The target was a ketosteroid isomerase-related protein from Actinomycetota.

Target sequence: MDAVEIVRRSYEAFARGDMDAVVADMHDNIEWQQAQGLPHGGTYHGLAEVRRNVFDPLDRDWWSEFSALPDEFLDAGAEVVVLGRYRGTARQTGKRLDVPFVHVWSLRAGKAWRFRQFLDTRGWVEALAPNR

Starting nanobody (VHH), numbered sequentially along the chain: EVQLLESGGGLVQPGGSLRLSCAASGFGKFGMLLSWVRQAPGKGPEWVSAIRWKDGSTDYADSVKGRFTISRDNSKNTLYLQMNSLRAEDTAVYYCAKNWDRYSGEPIYRGQGTLVTVSS

Co-folded model of the target and the binder:
Amino acid sequence: MDAVEIVRRSYEAFARGDMDAVVADMHDNIEWQQAQGLPHGGTYHGLAEVRRNVFDPLDRDWWSEFSALPDEFLDAGAEVVVLGRYRGTARQTGKRLDVPFVHVWSLRAGKAWRFRQFLDTRGWVEALAPNR
Amino acid sequence: EVQLLESGGGLVQPGGSLRLSCAASGFGKFGMLLSWVRQAPGKGPEWVSAIRWKDGSTDYADSVKGRFTISRDNSKNTLYLQMNSLRAEDTAVYYCAKNWDRYSGEPIYRGQGTLVTVSS
Repeated sequence: MDAVEIVRRSYEAFARGDMDAVVADMHDNIEWQQAQGLPHGGTYHGLAEVRRNVFDPLDRDWWSEFSALPDEFLDAGAEVVVLGRYRGTARQTGKRLDVPFVHVWSLRAGKAWRFRQFLDTRGWVEALAPNR
Repeated sequence: EVQLLESGGGLVQPGGSLRLSCAASGFGKFGMLLSWVRQAPGKGPEWVSAIRWKDGSTDYADSVKGRFTISRDNSKNTLYLQMNSLRAEDTAVYYCAKNWDRYSGEPIYRGQGTLVTVSS
């Protein structure tokens, strides 16, 4: 299967809220790098940590609405680069999230072993911040 | 793969009631915010109500507060909108939507809609 198609399937699964399908093509010991400027920024190891520390807080704590919307998938050999936007509504402030992202997926034998996130972290943090 | 299918629309007199249903399939558990949105003839879409899948919390547009109740049945994967004390201005095509973006007015998923007509 084409590396881009493997990665695209994860975004489609995320859009429908099917988190088992999101991780289906990921190694159990994936290295997951969240951008350092985010509240949950840092590196997580393994799918259990990723679910607990990355995915669950998105819905549970921060956003009443949250989407990761890919615009473009770039085949870079062993990597797939995804350009897109995060959109949503902050649970506590009602402010809009609408920031660009870049995701870099590293694949081996048809499974992702590393994810790296880059985005406008200022826009994310400001959406969560109270006015003034 | 996600399908949202509305039903229960029809013709009703002012002051009457209807219950709309939305059969949902293909959706997962994460981040599920389901909404009712309506579009009156010649007008843009208007958000009506939303319910969060996880905790069941609800919100309503001021125009329908006290008259409409959103609910869900997890065992049937079904969203409901109970509409009471209907008025002529409630006439619209009603859509069930997932992840309504309050700012842009665009959902990620929307059904085909069900028509509610309130007239004498």

All structures and effects on binding described here were computed, not measured.

## Mutant 1: D55I

The CDR2 change D55I was predicted to be harmful relative to the starting design. It replaced a small acidic side chain with a branched hydrophobic one. Neither nanobody could be placed reliably on the target, so no contacts explained the difference. The starting design remained the parent.

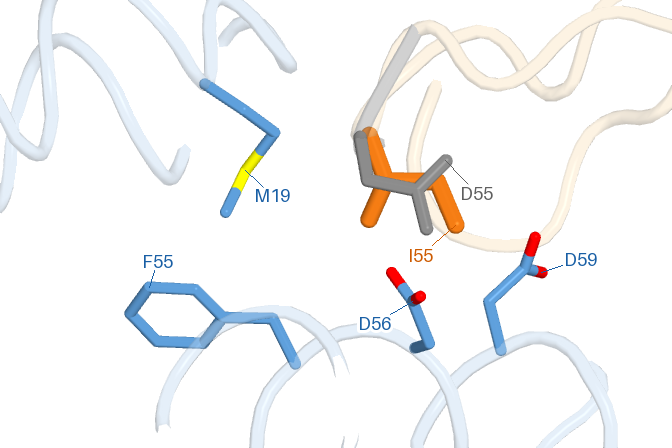
D55I near target M19, F55, D56 and D59, with the old binder superposed on the new pose (old side chain gray, new side chain orange, target residues blue). Dashes in these pictures mark polar contacts in a single prediction; the text counts only contacts that most of the models share.

## Mutant 2: G31L

With G31L in CDR1, the modelled interface improved greatly. Whereas the parent had no dependable binding mode, the mutant adopted a defined one, in which L31 lay against target F14, D59 and F66 and its backbone formed a hydrogen bond to D59. Glycine has no side chain to offer the two phenylalanines, so leucine probably supplied a hydrophobic anchor, and it may also have restrained the loop. This mutant became the parent.

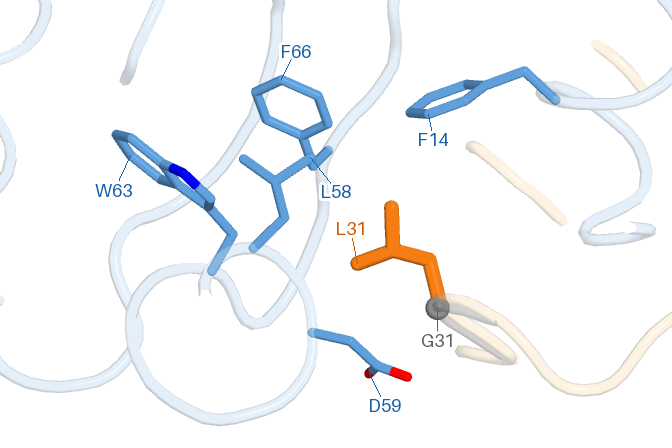
G31L with target F14, L58, D59, W63 and F66.

## Mutant 3: L31R

L31R was predicted to destabilize the complex severely. The leucine had contacted target F14, D59 and F66, but with arginine the nanobody had no reliable placement. Although arginine could in principle pair with target D59, the cost of burying a long, charged side chain beside aromatic rings probably outweighed any such gain. L31 was retained.

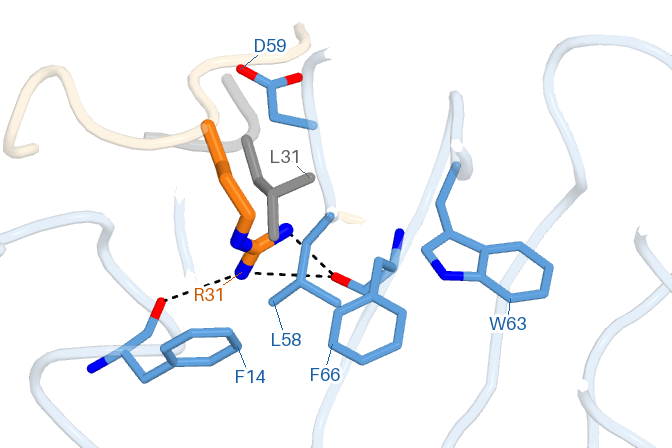
L31R with target F14, L58, D59, W63 and F66.

## Mutant 4: L31Y

An aromatic change at the same position, L31Y, was predicted to be very harmful and was not kept. The defined binding mode seen with leucine disappeared. Tyrosine is largely nonpolar, but its rigid ring and hydroxyl may have fitted poorly beside target F14 and F66. Together, the residues compared at position 31 suggested a preference for an aliphatic side chain of moderate size.

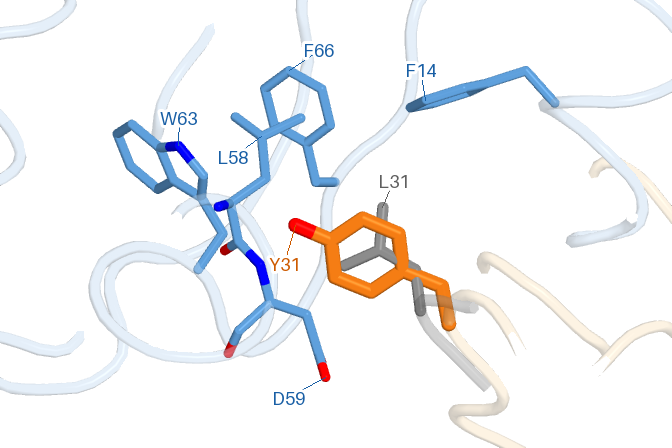
L31Y with target F14, L58, D59, W63 and F66.

## Mutant 5: F30L

The modelled interface deteriorated sharply with F30L in CDR1. In the parent, F30 was nestled among target F14, G17, M19, F55, L58 and D59, and shared a main-chain hydrogen bond with G17. The mutant could not be positioned with confidence. Leucine preserved hydrophobic character, so the size and flat shape of the ring probably mattered in this mostly nonpolar patch. F30 was retained.

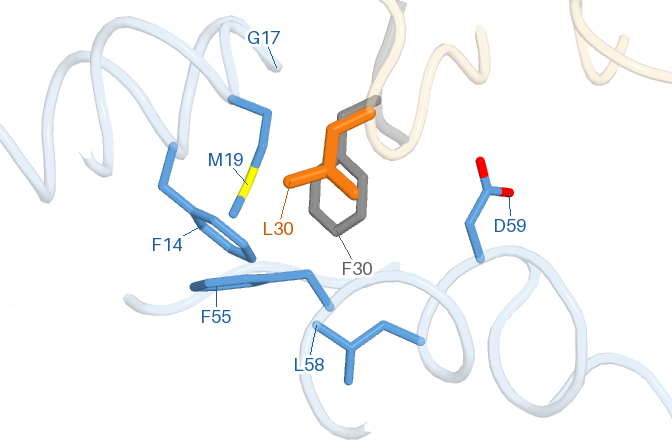
F30L with target F14, G17, M19, F55, L58 and D59.

## Mutant 6: Y109R

Y109R, in CDR3, was predicted to destabilize the complex strongly. The tyrosine had rested against target A15 and R16, whereas arginine made no consistent contact, perhaps because target R16 repelled it. Elsewhere, binder F27 lost its contact with target R16, and binder N99 lost its hydrogen bond to target S67. New contacts from binder L31 to target L58, binder K98 to target R16 and binder R52 to the target S64 backbone did not compensate. The parent was unchanged.

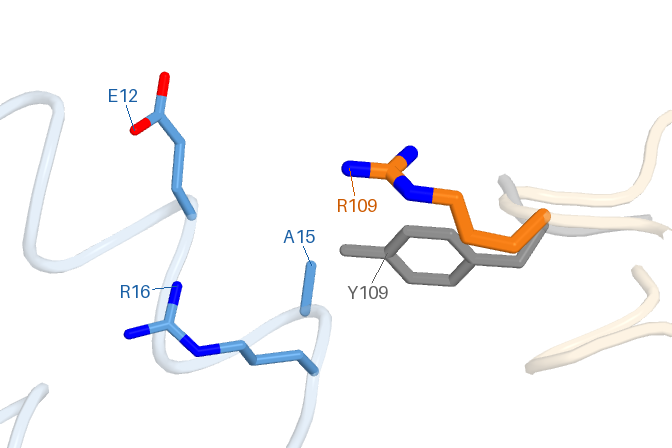
Y109R with target E12, A15 and R16.

## Mutant 7: D101S

The CDR3 change D101S was predicted to be highly harmful. D101 had formed salt bridges with target R87 and R96, both on strands, and the mutant had no well-defined orientation on the target. Serine can form hydrogen bonds but carries no charge, which suggested that charge pairing with these arginines helped hold CDR3 in place. D101 was kept.

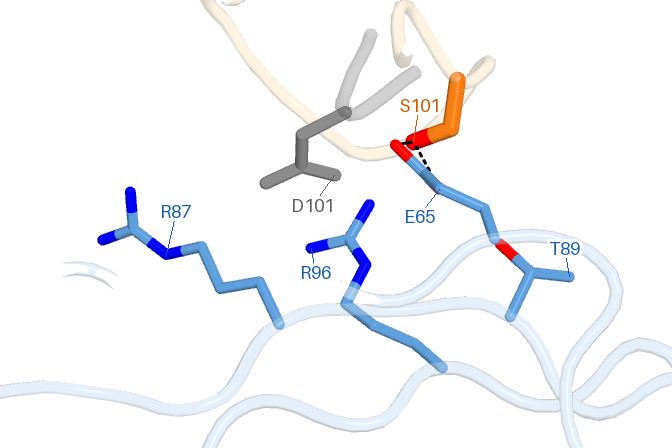
D101S with target E65, R87, T89 and R96.

## Mutant 8: R52L

With R52L in CDR2, the modelled interface deteriorated. R52 had lain against target D59, formed a salt bridge with it, and hydrogen-bonded to the backbones of target D59 and W63. Leucine only grazed target S64 and R91. The change removed a positive charge from the vicinity of target R91, but that relief apparently counted for less than the lost polar interactions. The parent kept R52.

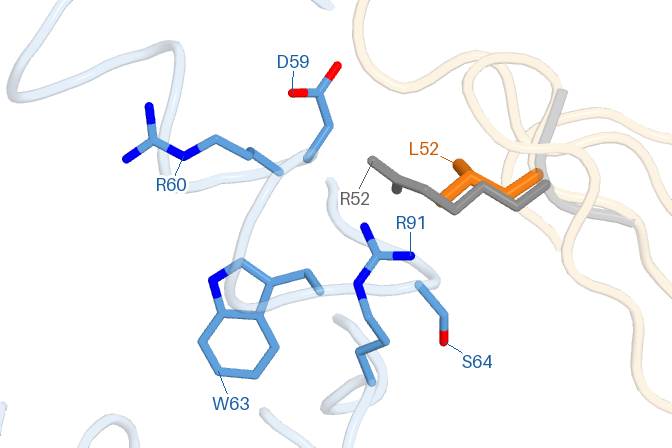
R52L with target D59, R60, W63, S64 and R91.

## Mutant 9: N99D

N99D, in CDR3, was predicted to destabilize the complex and was discarded. N99 had hydrogen-bonded to target S67. The mutant sat differently on the target, with D99 close to the similarly charged target D56. Aspartate resembles asparagine in shape but lacks its hydrogen-bond donor, which may have disfavored the original arrangement. Because the pose shifted, the effect could not be assigned to a single contact.

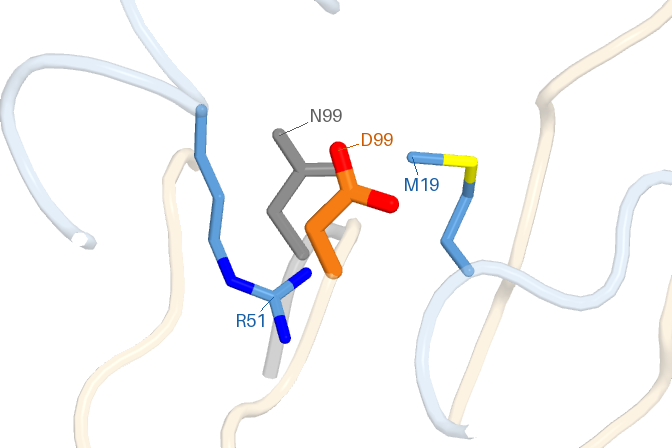
N99D with target M19 and R51, the old binder superposed on the new pose.

## Mutant 10: W100S

The modelled interface deteriorated greatly on introducing W100S into CDR3. W100 had made only marginal contact with target E65, yet the mutant could no longer be placed reliably. That contact did not explain so large an effect. The bulky indole may instead have supported the shape of the loop between binder N99 and D101. W100 was retained.

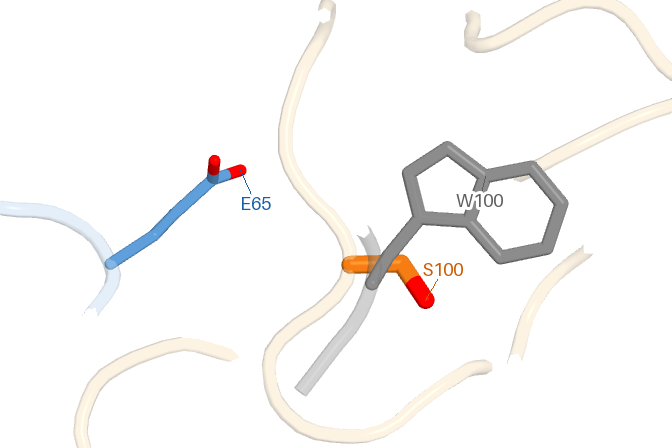
W100S with target E65, the mutant superposed on the pose of the earlier design.

## Mutant 11: K29D

The charge reversal K29D in CDR1 was predicted to stabilize the complex. Lysine and aspartate made the same main-chain hydrogen bond with target G17, so direct contacts did not account for the gain. One possibility was that a negative charge better suited a loop lying near target R16. The mutant, now carrying K29D+G31L, became the parent.

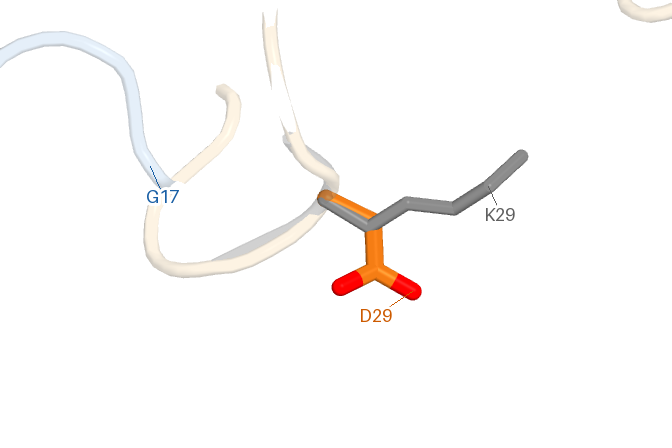
K29D with target G17.

## Mutant 12: G26Y

G26Y, in CDR1, was predicted to be harmful. Glycine had only brushed target R16, whereas tyrosine lay against target R16 and D18, and binder M32 also gained contact with R16. However, binder F27 separated from target R16, binder R52 lost contact with target R91, and the salt bridge from binder K54 to target D59 disappeared. Accommodating the ring may have disturbed interactions worth more than those it added. G26 was kept.

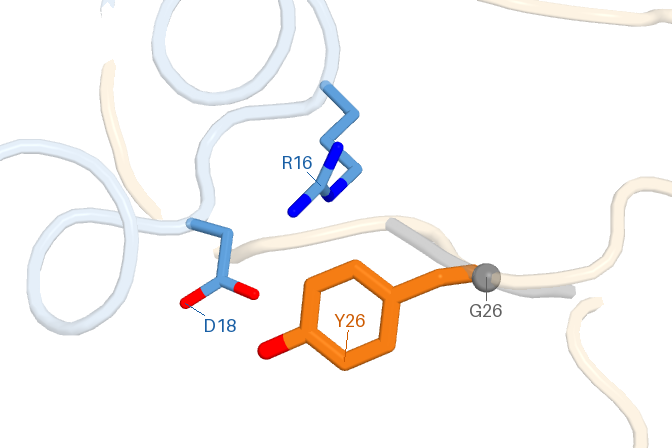
G26Y with target R16 and D18.

## Mutant 13: N99S

The modelled interface deteriorated with N99S. In the current parent, N99 hydrogen-bonded to target S67 and to the backbone of target F66. Serine scarcely reached S67, and binder R52 also lost contact with target R91. As neither serine nor aspartate matched asparagine, both the reach and the neutral amide of this side chain appeared to suit the target strand. The change was not carried forward.

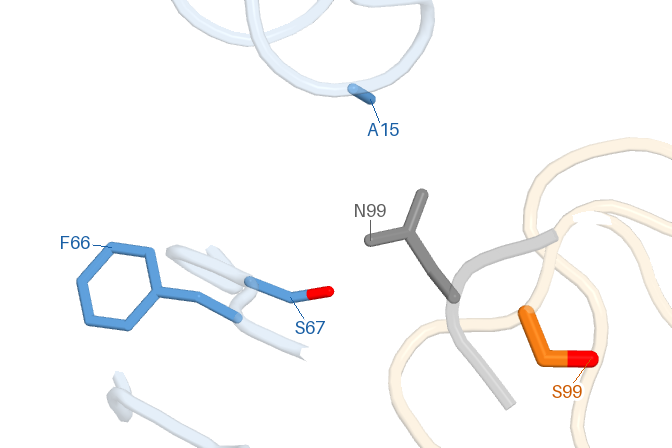
N99S with target A15, F66 and S67.

## Mutant 14: L33T

The CDR1 change L33T was predicted to be helpful. Leucine had simply rested against target E65, while threonine preserved that contact and added a hydrogen bond to the backbone of target S64. Binder D101 also gained close contact with target R87. A small hydroxyl-bearing residue probably matched this polar stretch of strand better than a purely hydrophobic one. The parent became K29D+G31L+L33T.

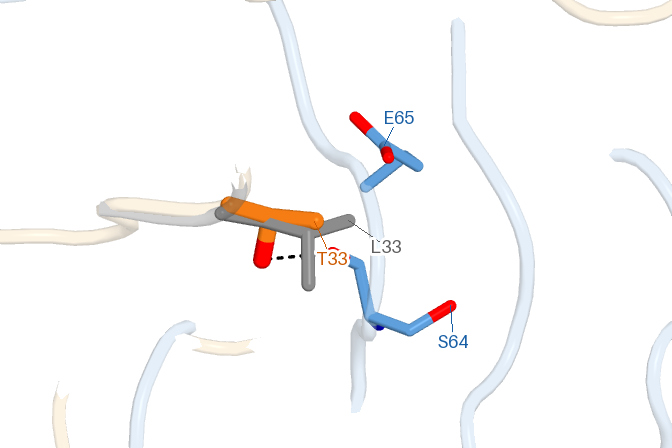
L33T with target S64 and E65.

## Mutant 15: F27Q

F27Q, also in CDR1, was predicted to destabilize the complex. The phenylalanine had lain against target R16, with which glutamine made only a glancing contact. Packing was also lost between binder F30 and target L58, binder R52 and target R91, and binder D101 and target R87. An aromatic face can cover an arginine side chain well, and a flexible amide was probably a poor substitute. F27 was retained.

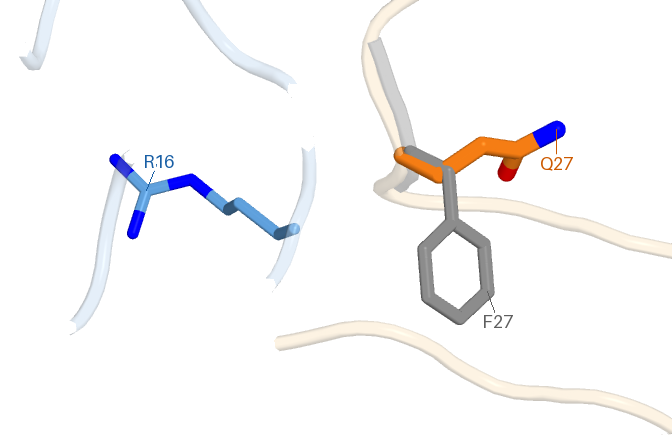
F27Q with target R16.

## Mutant 16: S104T

With S104T in CDR3, the modelled interface improved, and the change was kept. Serine and threonine both made only light contact with target R87 and R96. Binder R52 no longer lay against target R91, and binder D101 lost its packing with target R87 while keeping the salt bridge. These contacts did not explain the gain, although the β-branched threonine might have steadied the loop.

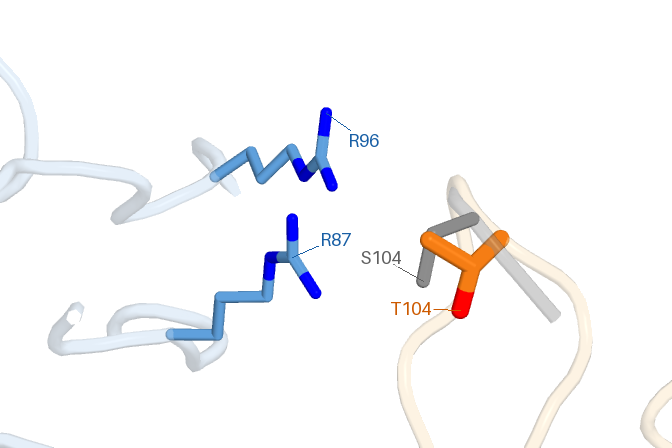
S104T with target R87 and R96.

## Final design and interface preferences

The best design of the series carried K29D+G31L+L33T+S104T. Its interface was modelled with confidence, and its complex was predicted to be far more stable than that of the starting nanobody.

Final sequence: EVQLLESGGGLVQPGGSLRLSCAASGFGDFLMTLSWVRQAPGKGPEWVSAIRWKDGSTDYADSVKGRFTISRDNSKNTLYLQMNSLRAEDTAVYYCAKNWDRYTGEPIYRGQGTLVTVSS

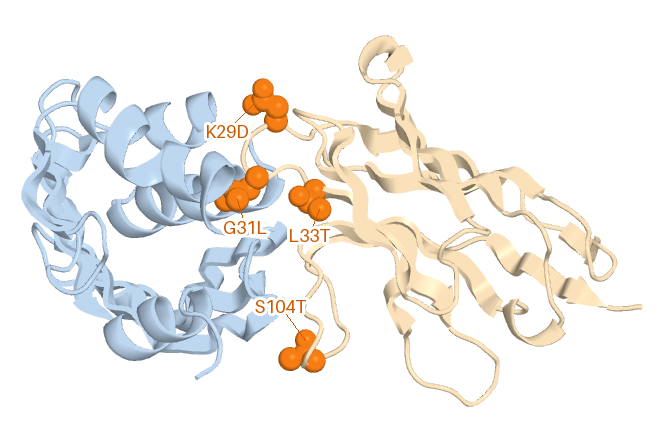
The whole final complex, with the target in pale blue, the binder in pale orange and side chains that differ from the start as orange spheres.

The predictions favored a hydrophobic anchor in CDR1, with phenylalanine at binder position 30 and leucine at 31 covering the patch formed by target F14, M19, F55, L58 and F66. Beside it, aromatic residues at binder positions 27 and 109 lay against target R16, while the backbones of binder G28 and D29 hydrogen-bonded to those of target R16 and G17.

Around this anchor, the models favored matched polar groups. Binder R52 and K54 paired with target D59, and binder D101 with target R87 and R96. An amide at binder position 99 and threonine at 33 supplied hydrogen bonds to the target strand from S64 to S67. Binder D29, W100 and T104 were also preferred, for reasons that their contacts did not reveal.

The predictions argued most strongly against glycine, arginine or tyrosine at binder position 31, smaller replacements for F30 or W100, a positive charge at 109, and loss of the acid at 101. Smaller penalties accompanied a bulky ring at 26, glutamine at 27, leucine at 52, and serine or aspartate at 99. Isoleucine at 55 was also disfavored, although it was assessed only in the unreliably placed starting design.